# Side-chain swaps in a minibinder against a GIY-YIG nuclease family protein

The target was a GIY-YIG nuclease family protein from Actinomycetes.

Target sequence: MMTDPLDLTAFTGWFTFQGLASADVPKEAGVYVVVRPTDAPPEFHKDAPYRGDAPVPVAVLEDAWVPHERLVYIGMASLGSKQDGLHRRVRQFRRYGAGGSARHSGGRRIWHLADHGNLIVGWRVTADADARNAERAMIAAFRAQHGVRPFANNAD

Starting binder sequence: MIKITPIDPTEYTENEELEQVPNEILVELAKLVRPALIKLLKGKISEDADIDIDGEPQENEDGEDIIGILAFVEDEEGNEDDFKAFAVTIE

In silico complex, binder last:
């Protein structure tokens, strides 16, 4: 049986970033995605709410945008030393966007979106040892379909 | 020997091509780096603070293999604390 790595029906949660503050995010390793539930063209703020990093120039954001694609970020969470997994990782993402002393590479671009408040986050639990490979497969499948990584997945 | 050196968090690389540090190693690494982290954050967090780390193998500017770690520190009330990145080398 063939499994589509980008089949989001296996994903759960689907909270806005604000909603994640009180959501029951699993303390498990896994993968997660950020989805923009609209096809409307993006608007980008020149400034970003995070601290410690320079904002991304709007031209870079416009060049990275994948037209007509709602999936804007694919990430993974290892368990970490405290065994907090996805719970910790999505909290880092939120805190970065709130100007906290956190950092999240996907947030570098995500937090420039004018409608970031409408983005929703879903996740799929994995064994810790499988989380990186699951993320890798999802990004590879996205690249096979679109020729590029998701909007907010920075190239190395 | 374990050597811990602060690095700029913007130099911490997240990349799906990097292998994960096995969790049992990461748990032990957290214990080893805790005294250095408490010292660096002296006066900003309690000595009982929860410290959570995650880590990935990385390569520094000189091409040396290191373990990059990101430490997240939270006090008892859940207030945000400074987030630090470190390079850890084993000699």
């Amino acid at each position: 049986m063939m499994t589509d790595p980008l089949d989001l029906t296996a994903f759960t949660g689907w909270f806005t970033f604000q909603g994640l503050a009180s959501a029951d995010v699993p303390k498990e390793a896994g993968v997660y995605v950020v989805v923009r539930p609209t096809d409307a063209p993006p608007e980008f703020h020149k400034d970003a709410p995070y601290r410690g990093d320079a904002p991304v120039p709007v031209a870079v954001l416009e060049d990275a945008w994948v037209p007509h694609e709602r999936l804007v970020y694919i990430g993974m969470a290892s368990l970490g030393s405290k065994q907090d997994g996805l719970h910790r990782r999505v909290r880092q993402f939120r805190r970065y966007g709130a100007g906290g002393s956190a950092r999240h590479s996907g947030g570098r671009r995500i937090w420039h979106l004018a409608d970031h408040g409408n983005l929703i986050v879903g996740w799929r639990v994995t064994a810790d040892a499988d989380a990186r490979n699951a993320e890798r497969a999802m990004i590879a499948a996205f690249r096979a379909q679109h020729g590029v990584r998701p909007f907010a997945n920075n190239a190395d | 020997m374990i050597k811990i050196t602060p690095i700029d968090p913007t130099e911490y690389t997240e990349n799906e091509e990097l292998e994960q540090v096995p969790n049992e190693i990461l748990v032990e690494l957290a214990k080893l780096v805790r005294p250095a982290l408490i010292k660096l954050l002296k006066g900003k967090i309690s000595e009982d603070a929860d410290i959570d780390i995650d880590g990935e193998p990385q390569e520094n500017e000189d091409g040396e293999d290191i373990i990059g770690i990101l430490a997240f520190v939270e006090d008892e009330e859940g207030n945000e604390d400074d987030f630090k990145a470190f390079a850890v080398t084993i000699e």

All structures and binding effects here were computed, and would need confirming by experiment.

## Round 1: glutamate in place of Gln20

The binder's loop residue Gln20 lay against target Met76 and Arg132 and hydrogen-bonded to the backbone of Asp128 and Arg132. The swap brought a large loss of predicted affinity. No reliable binding pose emerged, perhaps because glutamate cannot donate hydrogen bonds as an amide does and would bring negative charge near Asp128.

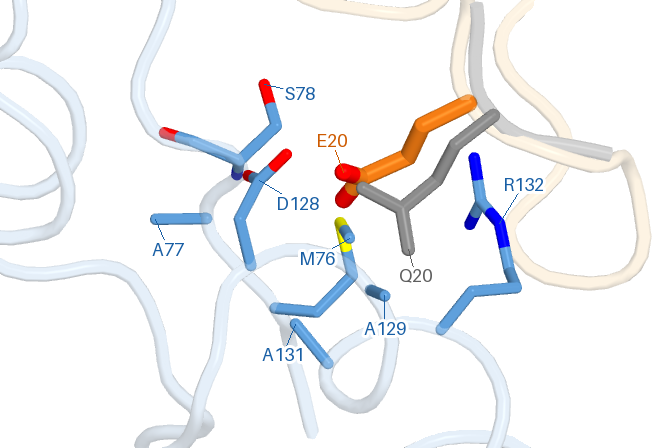
Glutamate (orange) in place of Gln20 (gray), overlaid on the earlier pose, with target Met76, Asp128 and Arg132 in blue. Here and below, any dashes link polar atoms that lie close in one sampled model; the discussion ignores those that don't recur across predictions.

## Round 2: phenylalanine in place of Gln20, glutamine in place of Glu74

Binder Gln20 exchanged its hydrogen-bonding amide for a ring, while Glu74, which grazed target Arg91, lost its charge. In predicted binding, the advantage lay heavily with the current lead, still the starting design. The variant could not be placed confidently; the missing amide at position 20 was a plausible but unproven cause.

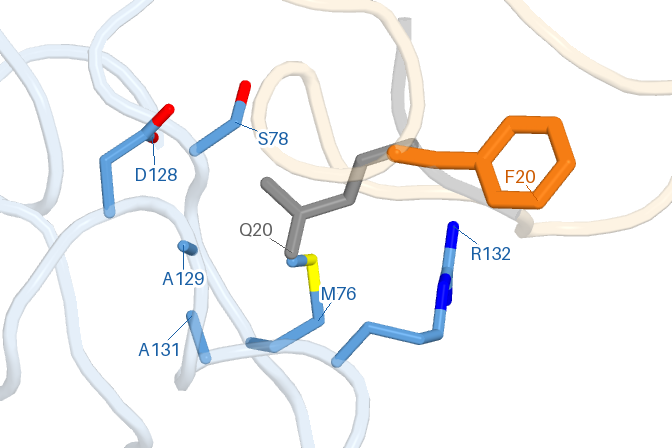
Phenylalanine in place of Gln20, overlaid on the earlier pose near target Met76, Asp128 and Arg132.

## Round 3: valine in place of Ile53, glutamate in place of Asp81

Both binder strand residues made hydrogen bonds through their backbones, Ile53 to target Ser81 and Asp81 to target Ser101. The variant behaved as an improved binder in the model and became the current lead. Those bonds persisted unchanged, leaving the gain unexplained.

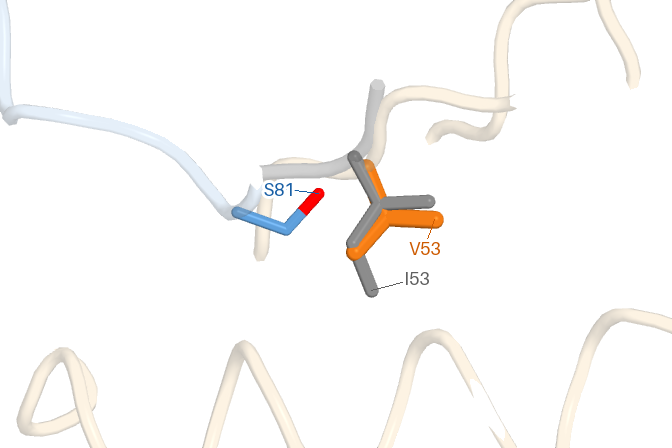
Valine in place of Ile53, beside target Ser81.

## Round 4: lysine in place of Glu74, proline in place of Phe83

Binder Glu74 now formed a salt bridge with target Lys82, close to Asp84, while binder Phe83 rested on target Ser101, Ala102 and Arg103. Predictions suggested that the variant might well bind as tightly as the current lead, which was kept.

Lysine made no lasting contact, and proline touched only Ala102. New contacts, including a salt bridge from binder Asp82 to target Arg51, may have compensated.

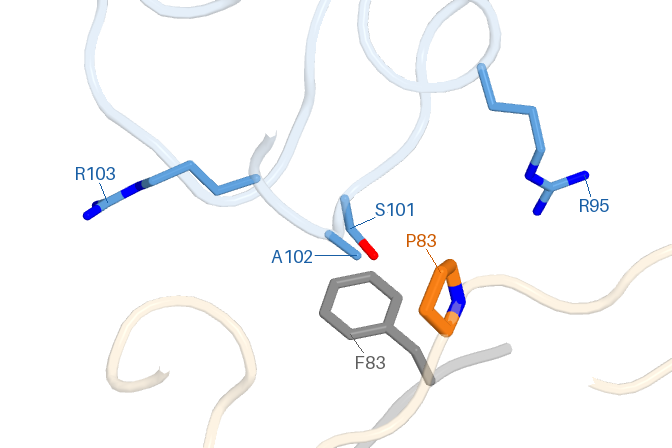
Proline in place of Phe83, near target Ser101, Ala102 and Arg103.

## Round 5: lysine in place of Leu26

Leu26, in the binder's first helix, only brushed target Gly80 and Ser81. With lysine, predicted affinity fell sharply. No dependable pose remained. Such light contacts hardly explained this; leucine may instead have supported the binder's fold.

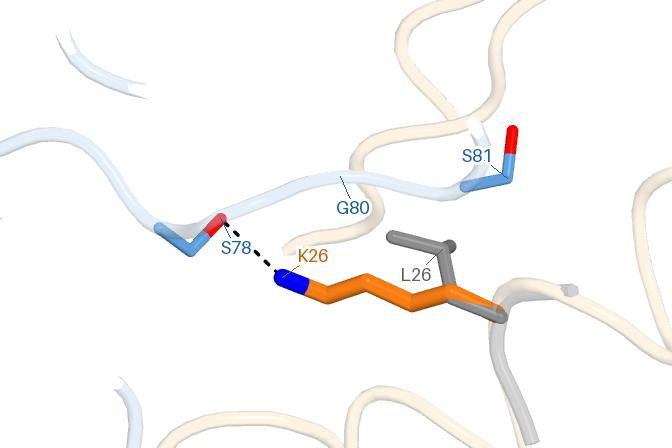
Lysine in place of Leu26, near target Ser78, Gly80 and Ser81.

## Round 6: leucine in place of Val27, glycine in place of Asn79

The binder's helical Val27 grazed target Ser81 and Gln83, and its loop residue Asn79 grazed target Arg91 and Arg95. Computed binding gave the current lead a large advantage. The variant's placement was uncertain. Crowding by leucine or loosening by glycine were possible reasons, but neither swap was tested alone.

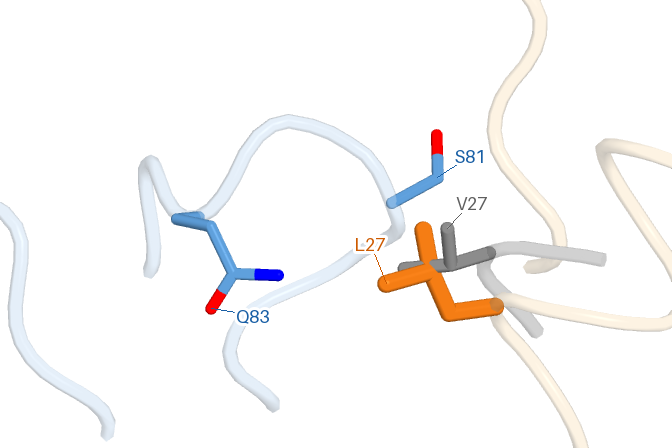
Leucine in place of Val27, overlaid on the earlier pose near target Ser81 and Gln83.

## Round 7: histidine in place of Glu74

This swap removed the acid on the binder's third strand that paired with target Lys82. The variant behaved as a severely compromised binder in the model. It had no trustworthy pose, yet the missing salt bridge seemed an insufficient explanation, since round 4 had tolerated its loss.

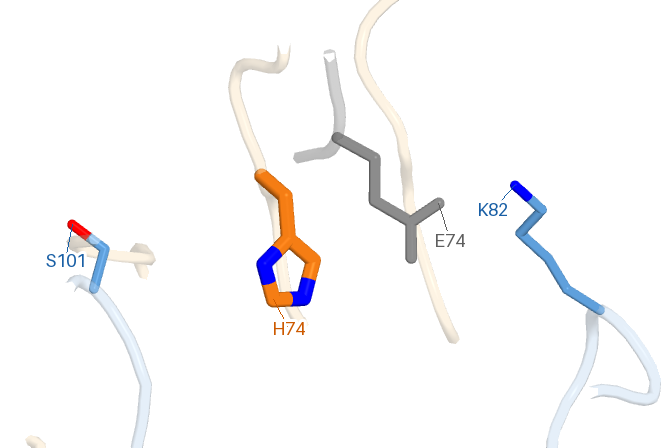
Histidine in place of Glu74, overlaid on the earlier pose near target Lys82 and Ser101.

## Round 8: alanine in place of Leu18, phenylalanine in place of Asp82

The binder's loop backbone at Leu18 hydrogen-bonded to target Arg132, and its strand residue Asp82 skimmed target Ser101. By computation, the variant might well bind more tightly than the current lead, so both swaps were carried forward.

The backbone of Ala18 bonded to both target Arg132 and Arg136, while Phe82 remained peripheral. Binder Glu17 also gained a backbone bond to Arg136, although binder Asp50 lost its salt bridge to target Lys82. A smaller side chain may have let the loop settle, but neither swap could be credited separately.

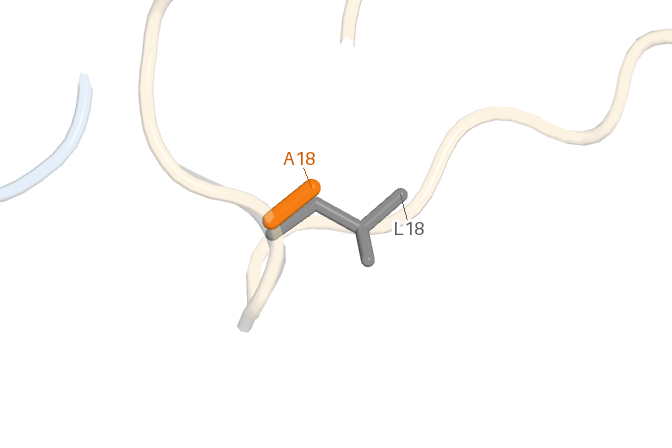
Alanine in place of Leu18, with no target residue close enough to draw.

## Round 9: glutamine in place of Phe83

The ring of Phe83, on the binder's fourth strand, lay across target Ser101, Ala102 and Arg103. The swap produced a large gain in predicted affinity, and the variant became the current lead.

Glutamine kept the packing against Ala102 and Arg103 and added a hydrogen bond to the backbone of Arg103. That bond, unavailable to a phenyl ring, probably helped. Elsewhere, binder Thr10 met target Arg103, and binder Gln20 gained a hydrogen bond to target Asp128.

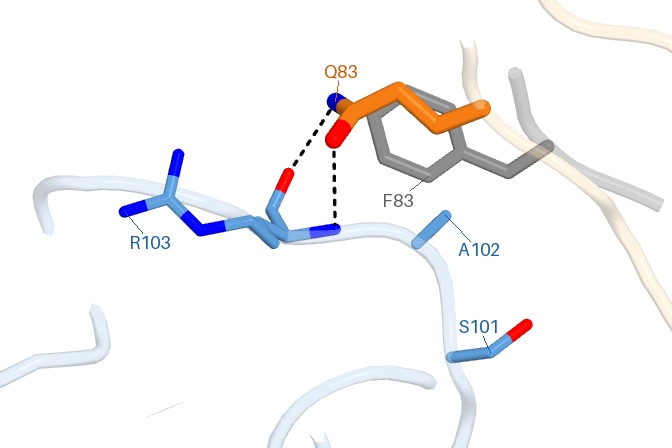
Glutamine in place of Phe83, near target Ser101, Ala102 and Arg103.

## Round 10: glutamine in place of Asp52, tyrosine in place of Glu74

Binder Asp52 hydrogen-bonded to the backbone of target Ser81 and Lys82 and formed a salt bridge with Arg88. Binder Glu74 now paired with target Arg95. The predicted binding advantage went decisively to the current lead. No convincing complex formed, possibly because both arginines lost acidic partners together.

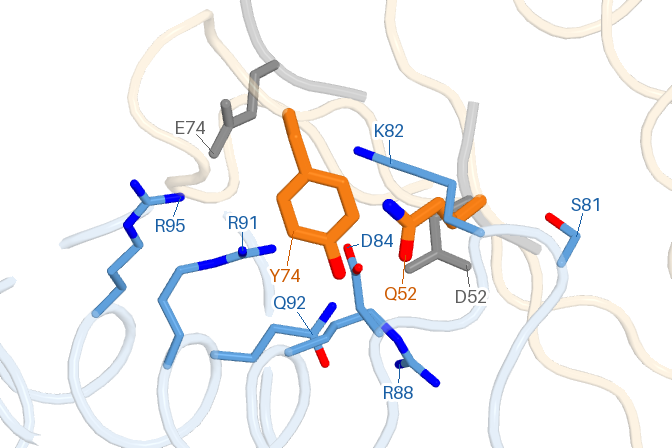
Glutamine in place of Asp52 and tyrosine in place of Glu74, overlaid on the earlier pose near target Lys82, Arg88 and Arg95.

## Round 11: tryptophan in place of Thr10

The binder's loop residue Thr10 leaned on target Arg103. The modelled variant behaved as a compromised binder. Tryptophan touched target Asp53, Arg103 and Ser105 and hydrogen-bonded to Asp53, but binder Pro9 lost its backbone bond to Arg103. The bulky ring may have displaced the loop.

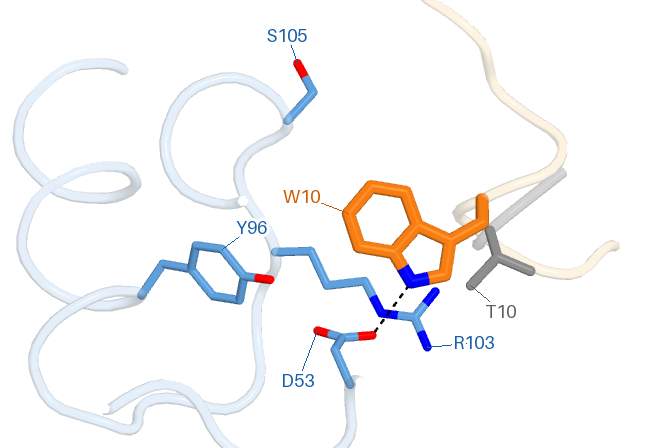
Tryptophan in place of Thr10, near target Asp53, Arg103 and Ser105.

## Round 12: lysine in place of Glu17, tryptophan in place of Gln20

Binder Glu17 formed a salt bridge with target Arg136, and binder Gln20 hydrogen-bonded to target Asp128 and Arg132. The prediction was that this variant might well bind far less tightly than the current lead.

Lysine scarcely reached Arg136, and tryptophan held Asp128 but released Arg132. The pose shifted, and binder Glu14 lost its salt bridge to target Arg89. Charge repulsion and bulk could both have contributed.

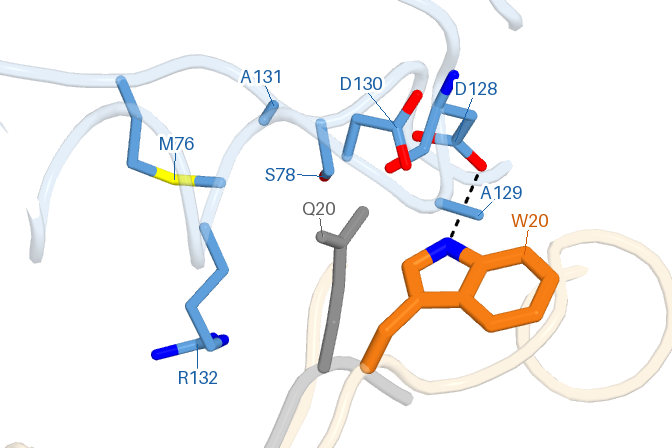
Tryptophan in place of Gln20, near target Asp128, Ala129 and Arg132.

## Round 13: tryptophan in place of Asp50, glutamine in place of Ile51

Just before the binder's second strand, Asp50 lay against target Lys82, and binder Ile51 made a backbone bond to target Ser81. The swaps led to a steep loss of predicted affinity. No reliable pose was found; the loop may have been distorted.

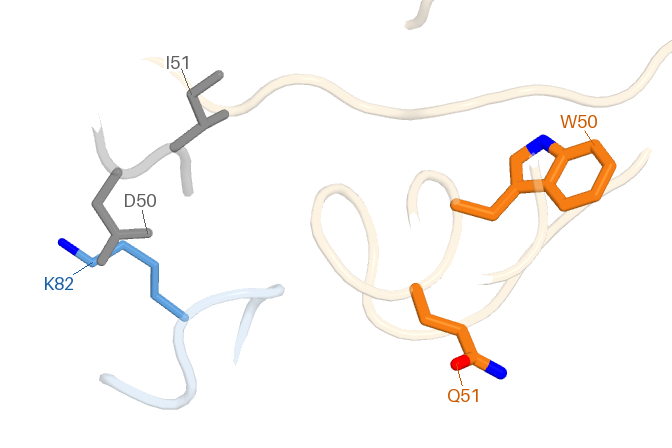
Tryptophan in place of Asp50 and glutamine in place of Ile51, overlaid on the earlier pose near target Lys82.

## Round 14: tyrosine in place of Glu17

Binder Glu17 both lay against target Arg136 and paired with its charge. Predicted binding was a tie, so the current lead stayed. Tyrosine kept the packing without the salt bridge, suggesting that negative charge was dispensable here.

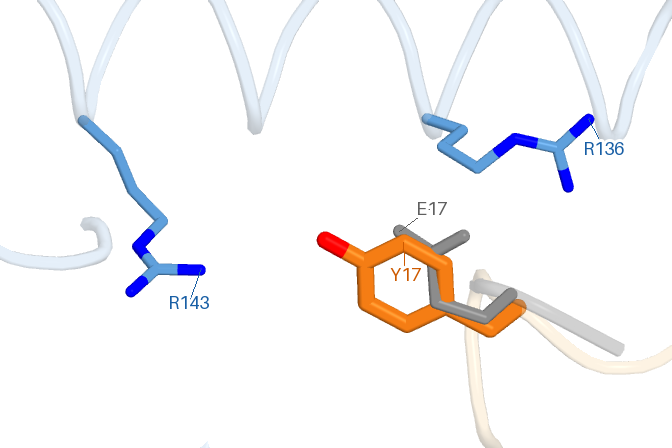
Tyrosine in place of Glu17, near target Arg136 and Arg143.

## Round 15: leucine in place of Ala18, tyrosine in place of Glu81

Binder Ala18 made backbone bonds to target Arg132 and Arg136, while binder Glu81 now formed salt bridges with target Arg91 and Arg95. In the model, the variant behaved as a much poorer binder.

The restored leucine lacked the Arg136 bond. Tyrosine hydrogen-bonded to target Gln92 and touched Arg95 and Ala102, which probably did not repay the lost salt bridges, though either swap could have been responsible.

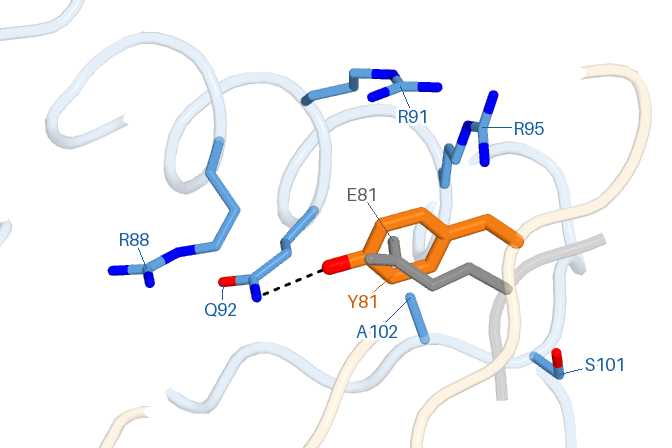
Tyrosine in place of Glu81, near target Arg91, Gln92 and Arg95.

## Round 16: alanine in place of Asp54

Asp54, on the binder's second strand, hydrogen-bonded to target Ser78 and formed a salt bridge with Arg88. Taken alone, this swap might well leave binding far weaker than the current lead's, according to the prediction. The pose became uncertain, probably because a methyl group could supply neither interaction.

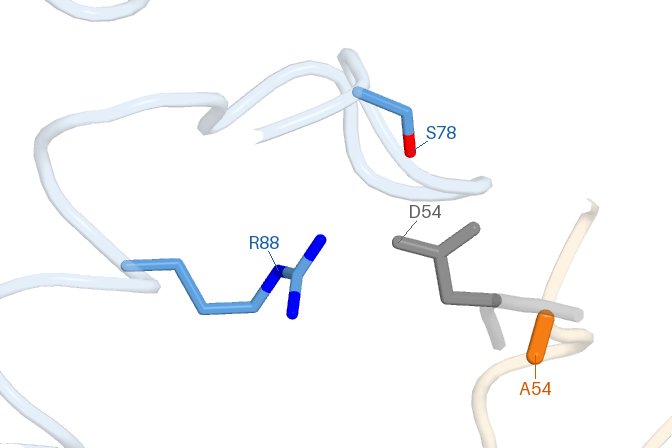
Alanine in place of Asp54, overlaid on the earlier pose near target Ser78 and Arg88.

## Round 17: glutamine in place of Glu56, valine in place of Glu81

These binder glutamates formed salt bridges, Glu56 with target Arg132 and Glu81 with target Arg91 and Arg95. Neutralizing both lowered predicted affinity. Glutamine only grazed Arg132, while valine touched target Arg95 and Ala102 but lacked the backbone bond to Ser101. Lost charge pairing was the likely cost.

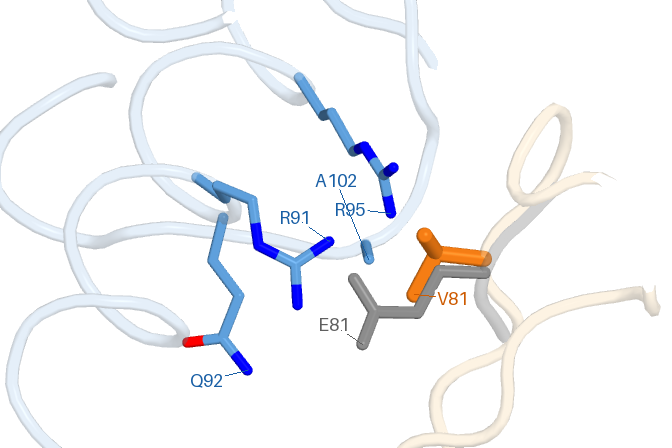
Valine in place of Glu81, near target Arg91, Arg95 and Ala102.

## Round 18: tyrosines in place of Asn23 and Val27

On the binder's first helix, Asn23 hydrogen-bonded to target Gln83 and the backbone of Gly80, while binder Val27 rested on target Ser81. In computed binding, the current lead had the advantage. Tyr23 added packing and kept the Gln83 bond but lost that to Gly80, and Tyr27 hardly met Ser81. The rings may have been too large for this target loop.

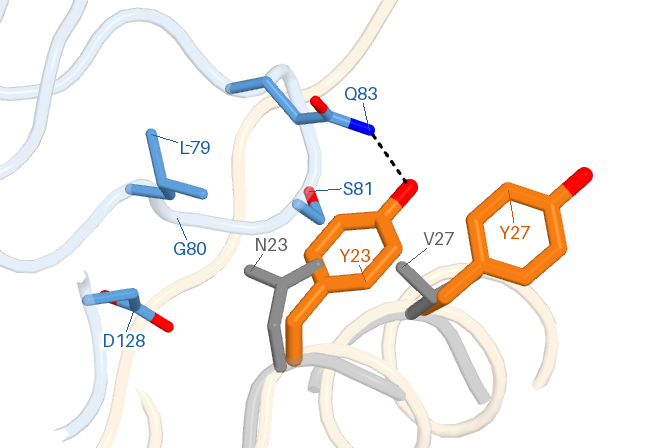
Tyrosines in place of Asn23 and Val27, near target Gly80, Ser81 and Gln83.

## The final design and what the target wants

The best design came from round 9 and was predicted to bind far better than the start. It carried Ala18, Val53, Glu81, Phe82 and Gln83.

Final binder sequence: MIKITPIDPTEYTENEEAEQVPNEILVELAKLVRPALIKLLKGKISEDADIDVDGEPQENEDGEDIIGILAFVEDEEGNEEFQKAFAVTIE

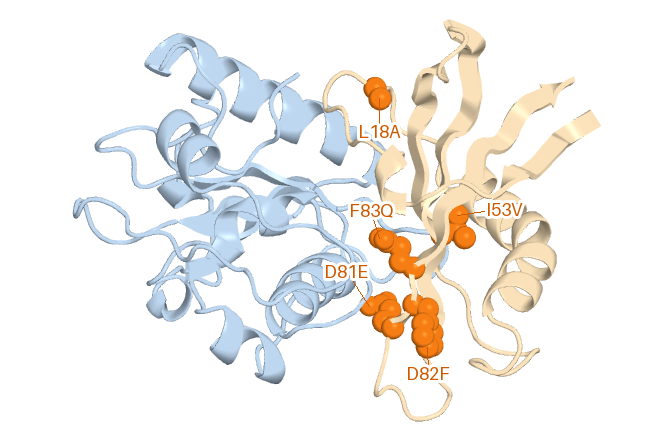
The whole final complex, with the target pale blue, the binder pale orange and side chains that differ from the start as orange spheres.

The predictions favored acids facing the target's arginines: binder Asp52 and Asp54 at Arg88, Glu56 at Arg132, and Glu81 at Arg91 and Arg95, although only Asp54 was tested alone. Binder Glu14 and Glu16, never varied, paired with target Arg89 and Arg149.

They also favored amides that hydrogen-bond to the target's backbone, most clearly binder Gln20 and Gln83, and probably Asn23. Compact side chains appeared to suit binder positions 10, 18, 27 and 53, where backbone bonds or close packing held the target.

The predictions argued against stripping the central acids, putting lysine at binder position 26 or histidine at 74, and adding large rings at 10, 20, 23 or 27. On this polar surface, extra packing seldom appeared to make up for lost hydrogen bonds and salt bridges.